Tuning a nanobody against D-aminoacyl-tRNA deacylase

The surface this nanobody covers on an actinomycete D-aminoacyl-tRNA deacylase is mostly loops and short stretches of helix. It includes a pair of aromatic side chains, a proline-rich segment, and a loop offering exposed backbone and an aspartate.

The target: MRAVVQRVSSASVTVDGTTVGAIDEPGLLVLVGVTHTDTPAEAARLAAKLWGLRILSGEKSCSDIGAPLLVVSQFTLYGDTRKGRRPTWQAAAPGPVAEPLVEAVCAELRGLGAHVETGVFGADMKVGLTNDGPITLVLEI

The starting nanobody: QVQLQESGGGLVQAGGSLRLSCAASGSIDRIIYMGWYRQAPGKQREFVAISDGESTKYAGSVKGRFTISRDNAKNTVYLQMNSLEPEDTAVYYCNVQTINRFYWGQGTQVTVSA

Folding the sequences together gives this model.
Amino acid sequence: MRAVVQRVSSASVTVDGTTVGAIDEPGLLVLVGVTHTDTPAEAARLAAKLWGLRILSGEKSCSDIGAPLLVVSQFTLYGDTRKGRRPTWQAAAPGPVAEPLVEAVCAELRGLGAHVETGVFGADMKVGLTNDGPITLVLEI
Amino acid sequence: QVQLQESGGGLVQAGGSLRLSCAASGSIDRIIYMGWYRQAPGKQREFVAISDGESTKYAGSVKGRFTISRDNAKNTVYLQMNSLEPEDTAVYYCNVQTINRFYWGQGTQVTVSA
């Protein structure tokens, strides 16, 4: 399971011009990619790591200050760019495998006490953010 | 916008065969996965078969009886269903996935009578 995590002052997801998820205060935007071998165990480990990740102002975590997370599915995090200029995608799990695992990340975060906003899985999403740092991390679970 | 048109469902006796097809139309980015899922009454949707264009994967309950194939020129996926059993009765859904979106078909009913 992969994540790209950005510290944000704000973030939002729109689908067909309608906001479907947003955070309007300091928090994390999280893009989540799923591979074929991922299980709910990877989702739980990612959620725990995100909740305790100390990249907010003053080296605080979301758990320290109750900061929100916006969690968005991202199939392309498993794009293979090692050969040629056209990516390959076979390492990415198909949507029906990925969807319940992205939902499991959100459920695990909520179980830890997080405020979790989401996109719409597999929709034509437009993701807007202000990266406040900038701070961006790539997580491999 | 992408639209999926499923066809080939119907009523068949046990031991019979059906061939499902699903054609993708509209403004389609490169298709990565095409597959079939099914939902029996009172059950959750379950995986049947998937193709990435190079390889195929099947659910254990249909392996050896069902065959998935693709016609990439027509953006069409097929499911050949042989040796049908009453337990195969379900609504069958096509799924098509590009790099940034996935789409579900409307479903087609398959009913296998004893």
């Amino acid at each position: 399971m992969r994540a790209v995590v950005q510290r944000v002052s704000s973030a939002s997801v729109t689908v067909d011009g309608t906001t479907v998820g947003a955070i309007d205060e300091p928090g994390l935007l999280v893009l989540v990619g799923v591979t074929h071998t991922d299980t709910p165990a990877e989702a739980a480990r990612l959620a725990a790591k995100l909740w305790g990740l100390r990249i907010l102002s003053g080296e605080k975590s979301c758990s320290d200050i109750g900061a929100p997370l916006l969690v968005v599915s991202q199939f392309t995090l498993y794009g293979d760019t090692r050969k040629g200029r056209r990516p390959t995608w076979q390492a990415a799990a198909p949507g029906p495998v990925a969807e319940p695992l992205v939902e499991a990340v959100c459920a695990e975060l909520r179980g830890l006490g997080a405020h979790v906003e989401t996109g719409v899985f597999g929709a034509d999403m437009k993701v807007g953010l202000t990266n406040d740092g900038p701070i961006t991390l790539v997580l491999e679970i | 916008q992408v639209q999926l048109q499923e066809s080939g469902g119907g009523l068949v006796q046990a031991g019979g065969s059906l061939r499902l097809s699903c054609a993708a139309s509209g403004s389609i980015d490169r298709i990565i996965y095409m597959g079939w899922y099914r939902q029996a009454p009172g059950k959750q949707r379950e995986f049947v078969a998937i193709s990435d264009g190079e390889s195929t994967k099947y659910a254990g309950s249909v392996k050896g009886r069902f065959t998935i194939s693709r016609d990439n020129a027509k953006n069409t996926v097929y499911l050949q269903m042989n040796s049908l059993e009453p337990e195969d009765t379900a609504v069958y859904y096509c799924n098509v996935q590009t790099i940034n979106r996935f789409y579900w078909g409307q479903g087609t009913q398959v009913t296998v009578s004893a």

Residues are numbered sequentially along each chain, without an antibody numbering scheme. All structures and shifts in binding described here come from computation, not experiment. Each design is built on and compared with the reference, the best design so far.

The first design changes binder Ile32 to Gly in CDR1 and Ile99 to Val in CDR3, and is predicted to be severely damaging. In the reference, both isoleucines lie against target Trp89, and Ile32 also meets target Phe75. With both shortened, the nanobody can no longer be placed reliably. Lost hydrophobic cover is a likely cause, though the two substitutions cannot be separated.

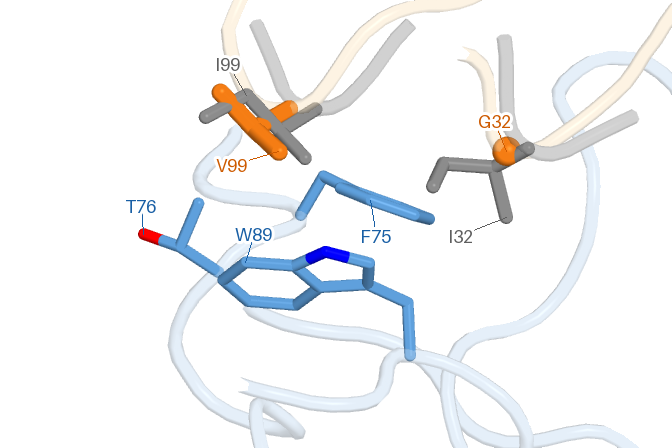
Binder Ile32 to Gly and Ile99 to Val, with old side chains in gray, new ones in orange, and target Phe75, Thr76 and Trp89 in blue. The close-ups each come from a single predicted structure, whose polar contacts are dashed; some don't hold up in repeat predictions, and the text doesn't count them.

Changing only binder Ile32 to Val is predicted to be tolerated. Valine still reaches target Phe75 and Trp89, so a slightly smaller branched side chain seems sufficient. Some new contacts nearby bring no clear gain, and Ile32 stays.

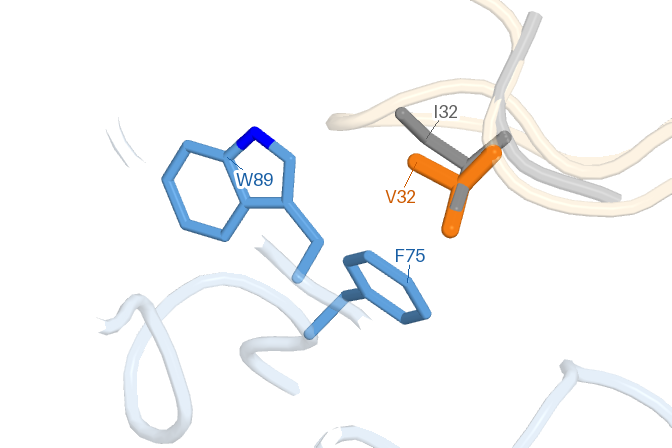
Binder Ile32 to Val beside target Phe75 and Trp89.

With binder Tyr33 to Ser and Asp52 to Thr, the modelled interface deteriorates sharply, leaving no dependable binding arrangement. In the reference, Tyr33 rests on target Phe75 and Pro94 and hydrogen-bonds to target His36 and the Ala92 backbone, whereas Asp52 only grazes target Gln90. Losing the ring is therefore the likelier problem.

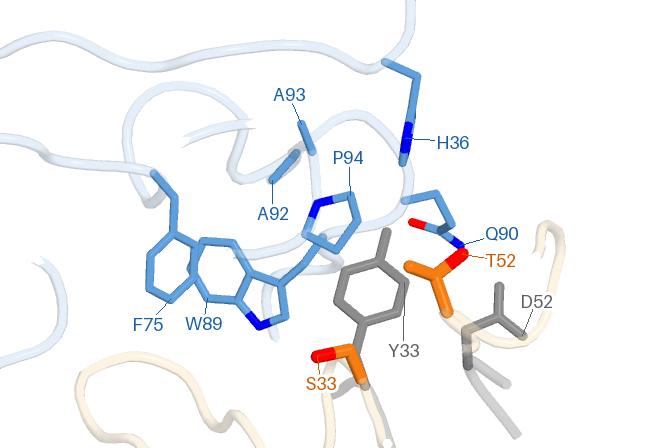
Binder Tyr33 to Ser and Asp52 to Thr near target His36, Phe75, Gln90 and Pro94.

Binder Gln97 to Glu and Asn100 to Arg, both in CDR3, are together predicted to be advantageous. Glu97 keeps the glutamine's contact with target Pro94 and its hydrogen bond to the Gly95 backbone, but leaves target Pha75. Where Asn100 hardly reached the target, Arg100 forms a salt bridge with target Asp124, taking over from binder Arg101. That charge pair may explain the gain, despite the positive target Lys126 close by, but neither substitution is tested alone. This design becomes the reference.

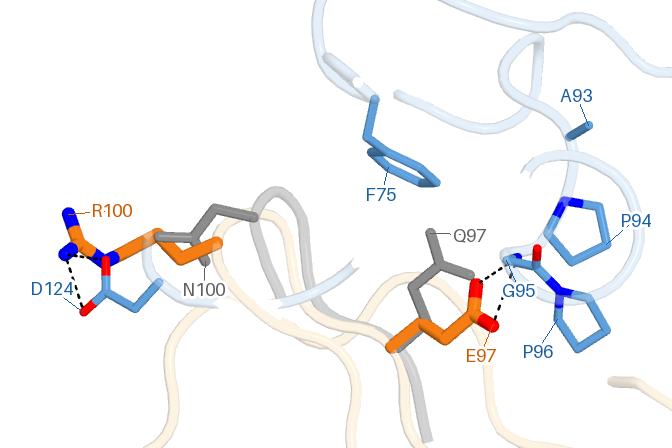
Binder Gln97 to Glu and Asn100 to Arg with target Phe75, Pro94, Gly95 and Asp124.

A design with binder Ile32 to Trp and Phe102 to Met is predicted to bind more weakly. Trp32 spreads along target Thr88, Trp89 and Gln90, and Met102 preserves a backbone hydrogen bond to target Gly122. However, both positions lose target Phe75, as does binder Tyr33, which also gives up its bond to target His36. Binder Ile99 picks up target Phe75, apparently without making up the loss.

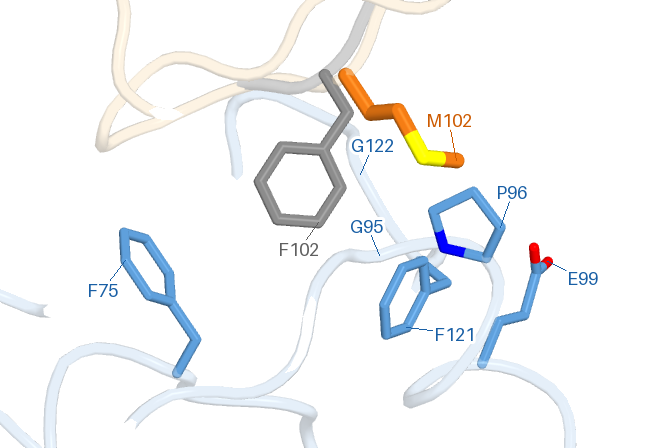
Binder Phe102 to Met among target Phe75, Gly95, Pro96, Phe121 and Gly122.

Binder Glu97 to Tyr is computed to be strongly unfavorable. The glutamate sits against target Pro94 and bonds to the Gly95 backbone, while the tyrosine design has no trustworthy placement. A bulky, rigid ring probably cannot fit where the slimmer glutamine and glutamate do.

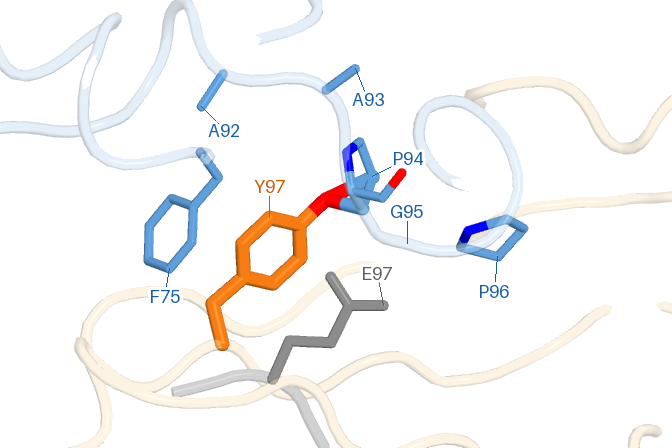
Binder Glu97 to Tyr near target Phe75, Pro94 and Gly95.

Pairing binder Arg101 to Glu with Phe102 to Tyr is predicted to be damaging. Arg101 touches target Ala123; Glu101 covers more of that loop and bonds to its backbone, but brings a negative charge close to target Asp124. Tyr102 gains a hydrogen bond to target Glu99 while losing target Phe75 and Gly95. Repulsion and lost packing may outweigh the new bonds.

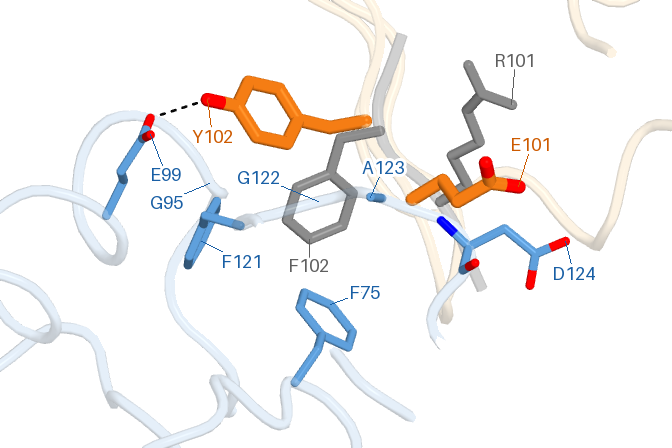
Binder Arg101 to Glu and Phe102 to Tyr with target Glu99, Phe121 and Asp124.

Binder Arg30 to Ser with Ile32 to Val leaves the modelled interface about as good as before. Arg30 bonds to the backbone of target Pro87 but lies against the similarly charged target Arg86. Serine gives up both interactions, which may cancel out, and Val32 again holds target Phe75 and Trp89. Neither substitution is adopted from this design.

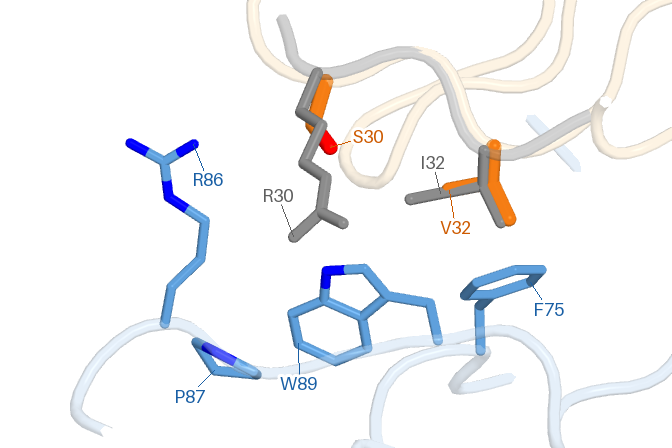
Binder Arg30 to Ser and Ile32 to Val near target Phe75, Arg86, Pro87 and Trp89.

With binder Ile99 to Met and Phe102 to Trp, the nanobody is predicted to bind more weakly. Met99 meets target Trp89 just as isoleucine does. Trp102 retains target Gly95, Phe121 and Gly122 but loses Phe75, hinting that the larger ring fits less well, though the flexible methionine could also contribute.

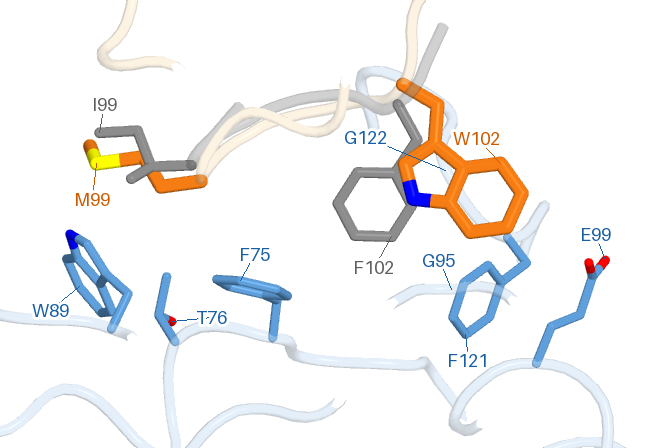
Binder Ile99 to Met and Phe102 to Trp with target Phe75, Trp89 and Phe121.

On its own, binder Phe102 to Tyr is computed to be unfavorable. The ring keeps its other partners but leaves target Phe75, and binder Tyr33, Arg101 and Trp104 also shed contacts. The only chemical difference is a hydroxyl, which suggests that this site prefers a plain nonpolar ring.

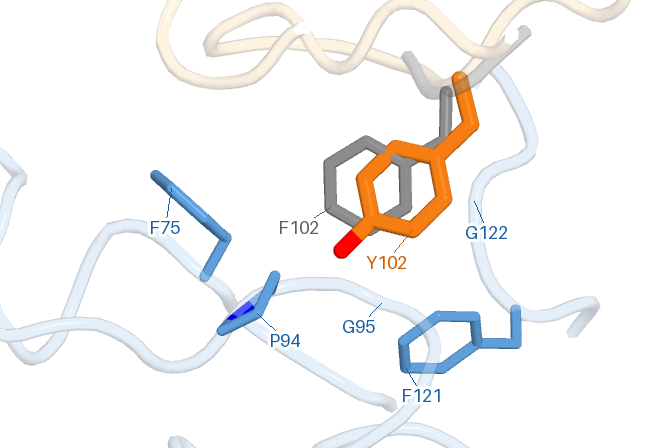
Binder Phe102 to Tyr beside target Phe75, Gly95, Phe121 and Gly122.

Combining binder Arg30 to Ser with Lys57 to Tyr gives a design predicted to bind more tightly. Ser30 again withdraws from target Arg86 and Pro87. In CDR2, Lys57 has no lasting partner, but Tyr57 lies on target Pro94 and Val97 and takes over the hydrogen bond to target His36 from binder Tyr33. Binder Phe47 and Ile50 replace Tyr37 against target Pro96. Since the earlier design containing Ser30 is neutral, the new ring is the more probable source of the gain. Both substitutions enter the reference.

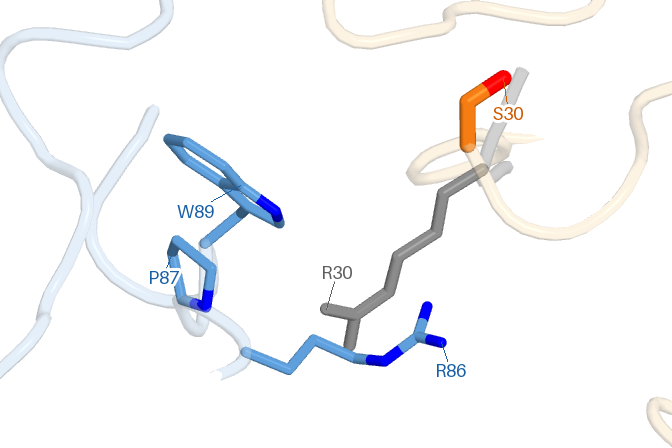
Binder Arg30 to Ser near target Arg86, Pro87 and Trp89.

Binder Tyr57 to Phe is predicted to be tolerated, with no clear change. Phenylalanine loses target His36 and Val97 yet stays on Pro94. Aromatic rings stack well against proline, and that contact appears to matter more here than the hydrogen bond. The reference keeps Tyr57.

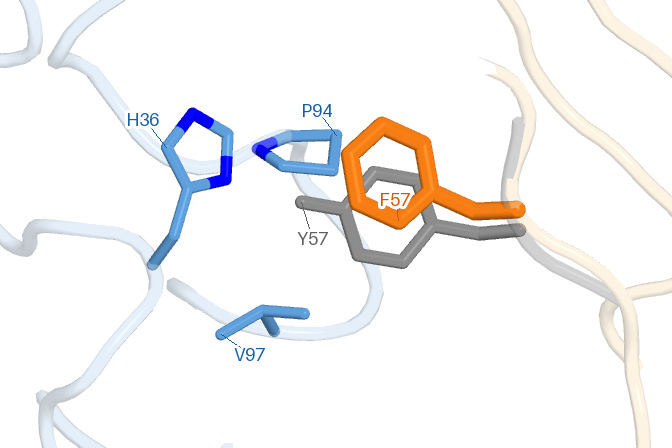
Binder Tyr57 to Phe with target His36, Pro94 and Val97.

When binder Ile32 to Leu accompanies Phe102 to Tyr, the modelled interface deteriorates greatly. Leu32 still touches target Phe75 and Trp89, and Tyr102 even adds a bond to the target Gly95 backbone, although binder Tyr33 loses target Phe75. Tyr102 is already suspect, but these contacts do not explain so large a drop.

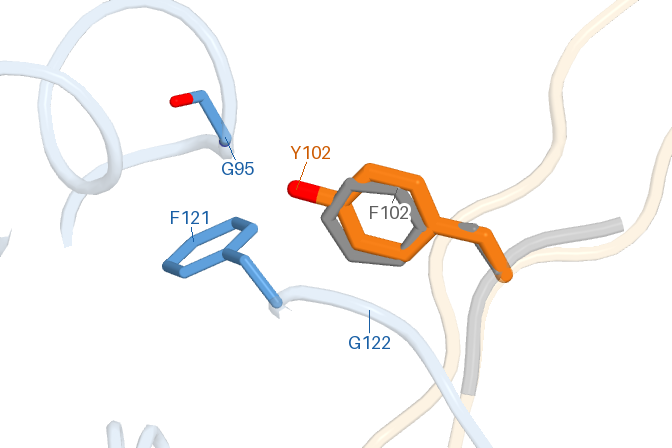
Binder Phe102 to Tyr next to target Gly95, Phe121 and Gly122.

Binder Asp52 to Asn is computed to be favorable and is carried into the reference. The aspartate makes no consistent contact and the asparagine merely brushes target Gln90, while binder Glu54 now settles against that residue. Removing a charge at the rim may help, but the contacts offer little explanation.

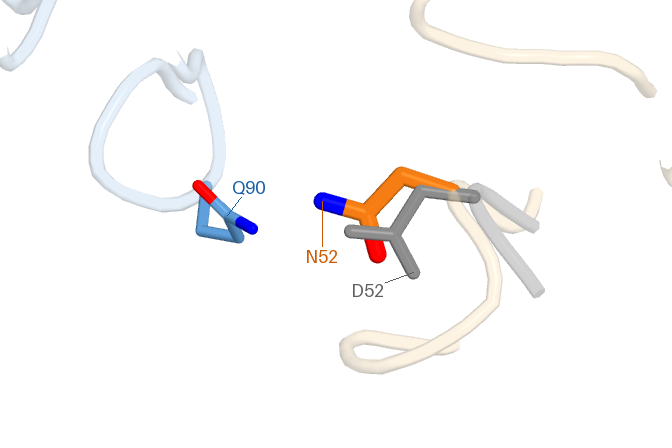
Binder Asp52 to Asn beside target Gln90.

Binder Tyr33 to Phe together with Phe102 to Leu is predicted to be highly damaging. Phe33 stays on target Ala93 and Pro94 but loses Phe75 and the hydrogen bond to the Ala92 backbone. Leu102 holds target Phe121 and Gly122 but no longer reaches Gly95. Either substitution, or both, could be responsible.

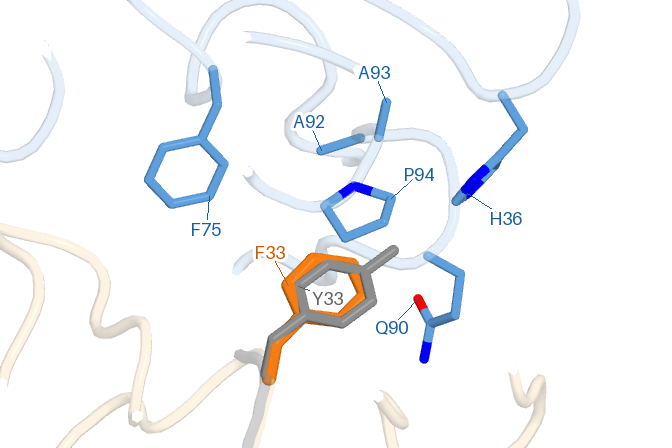
Binder Tyr33 to Phe among target Phe75, Ala92, Ala93 and Pro94.

The best design overall carries Arg30 to Ser, Asp52 to Asn, Lys57 to Tyr, Gln97 to Glu and Asn100 to Arg. It is predicted to bind far more tightly than the starting nanobody, and its interface is modelled with confidence.

Its sequence: QVQLQESGGGLVQAGGSLRLSCAASGSIDSIIYMGWYRQAPGKQREFVAISNGESTYYAGSVKGRFTISRDNAKNTVYLQMNSLEPEDTAVYYCNVETIRRFYWGQGTQVTVSA

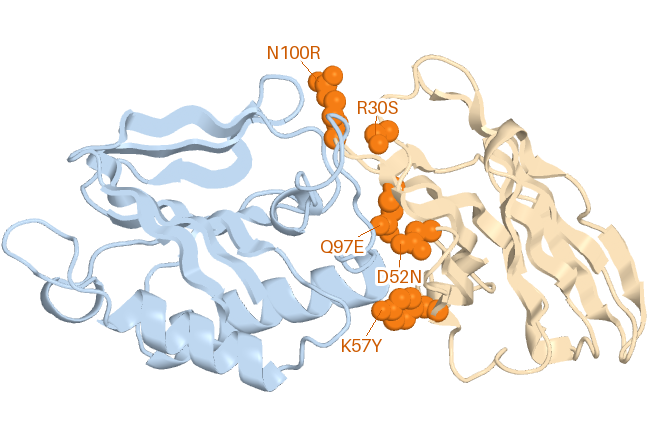
The whole final complex, with the target in pale blue, the binder in pale orange and side chains that differ from the start as orange spheres.

The predictions favor a binder that covers target Phe75 and Trp89 with branched hydrophobic side chains: Ile or Val at binder position 32, alongside Ile99. Around target Pro94 they favor binder Tyr33, an aromatic ring at 57, and a slender Glu or Gln at 97 that bonds to the target Gly95 backbone. Along the target loop from Phe121 to Asp124, they favor binder Phe102, with its backbone paired to target Gly122, and an arginine within reach of target Asp124. At binder position 52, neutral Asn is preferred to Asp.

The clearest things to avoid are tyrosines at binder positions 97 and 102, each predicted to be damaging alone. Every design that replaces binder Phe102 or Tyr33 fares worse. Gly, Leu or Trp at binder position 32 and an acidic side chain next to target Asp124 also look risky, although that evidence comes only from paired substitutions.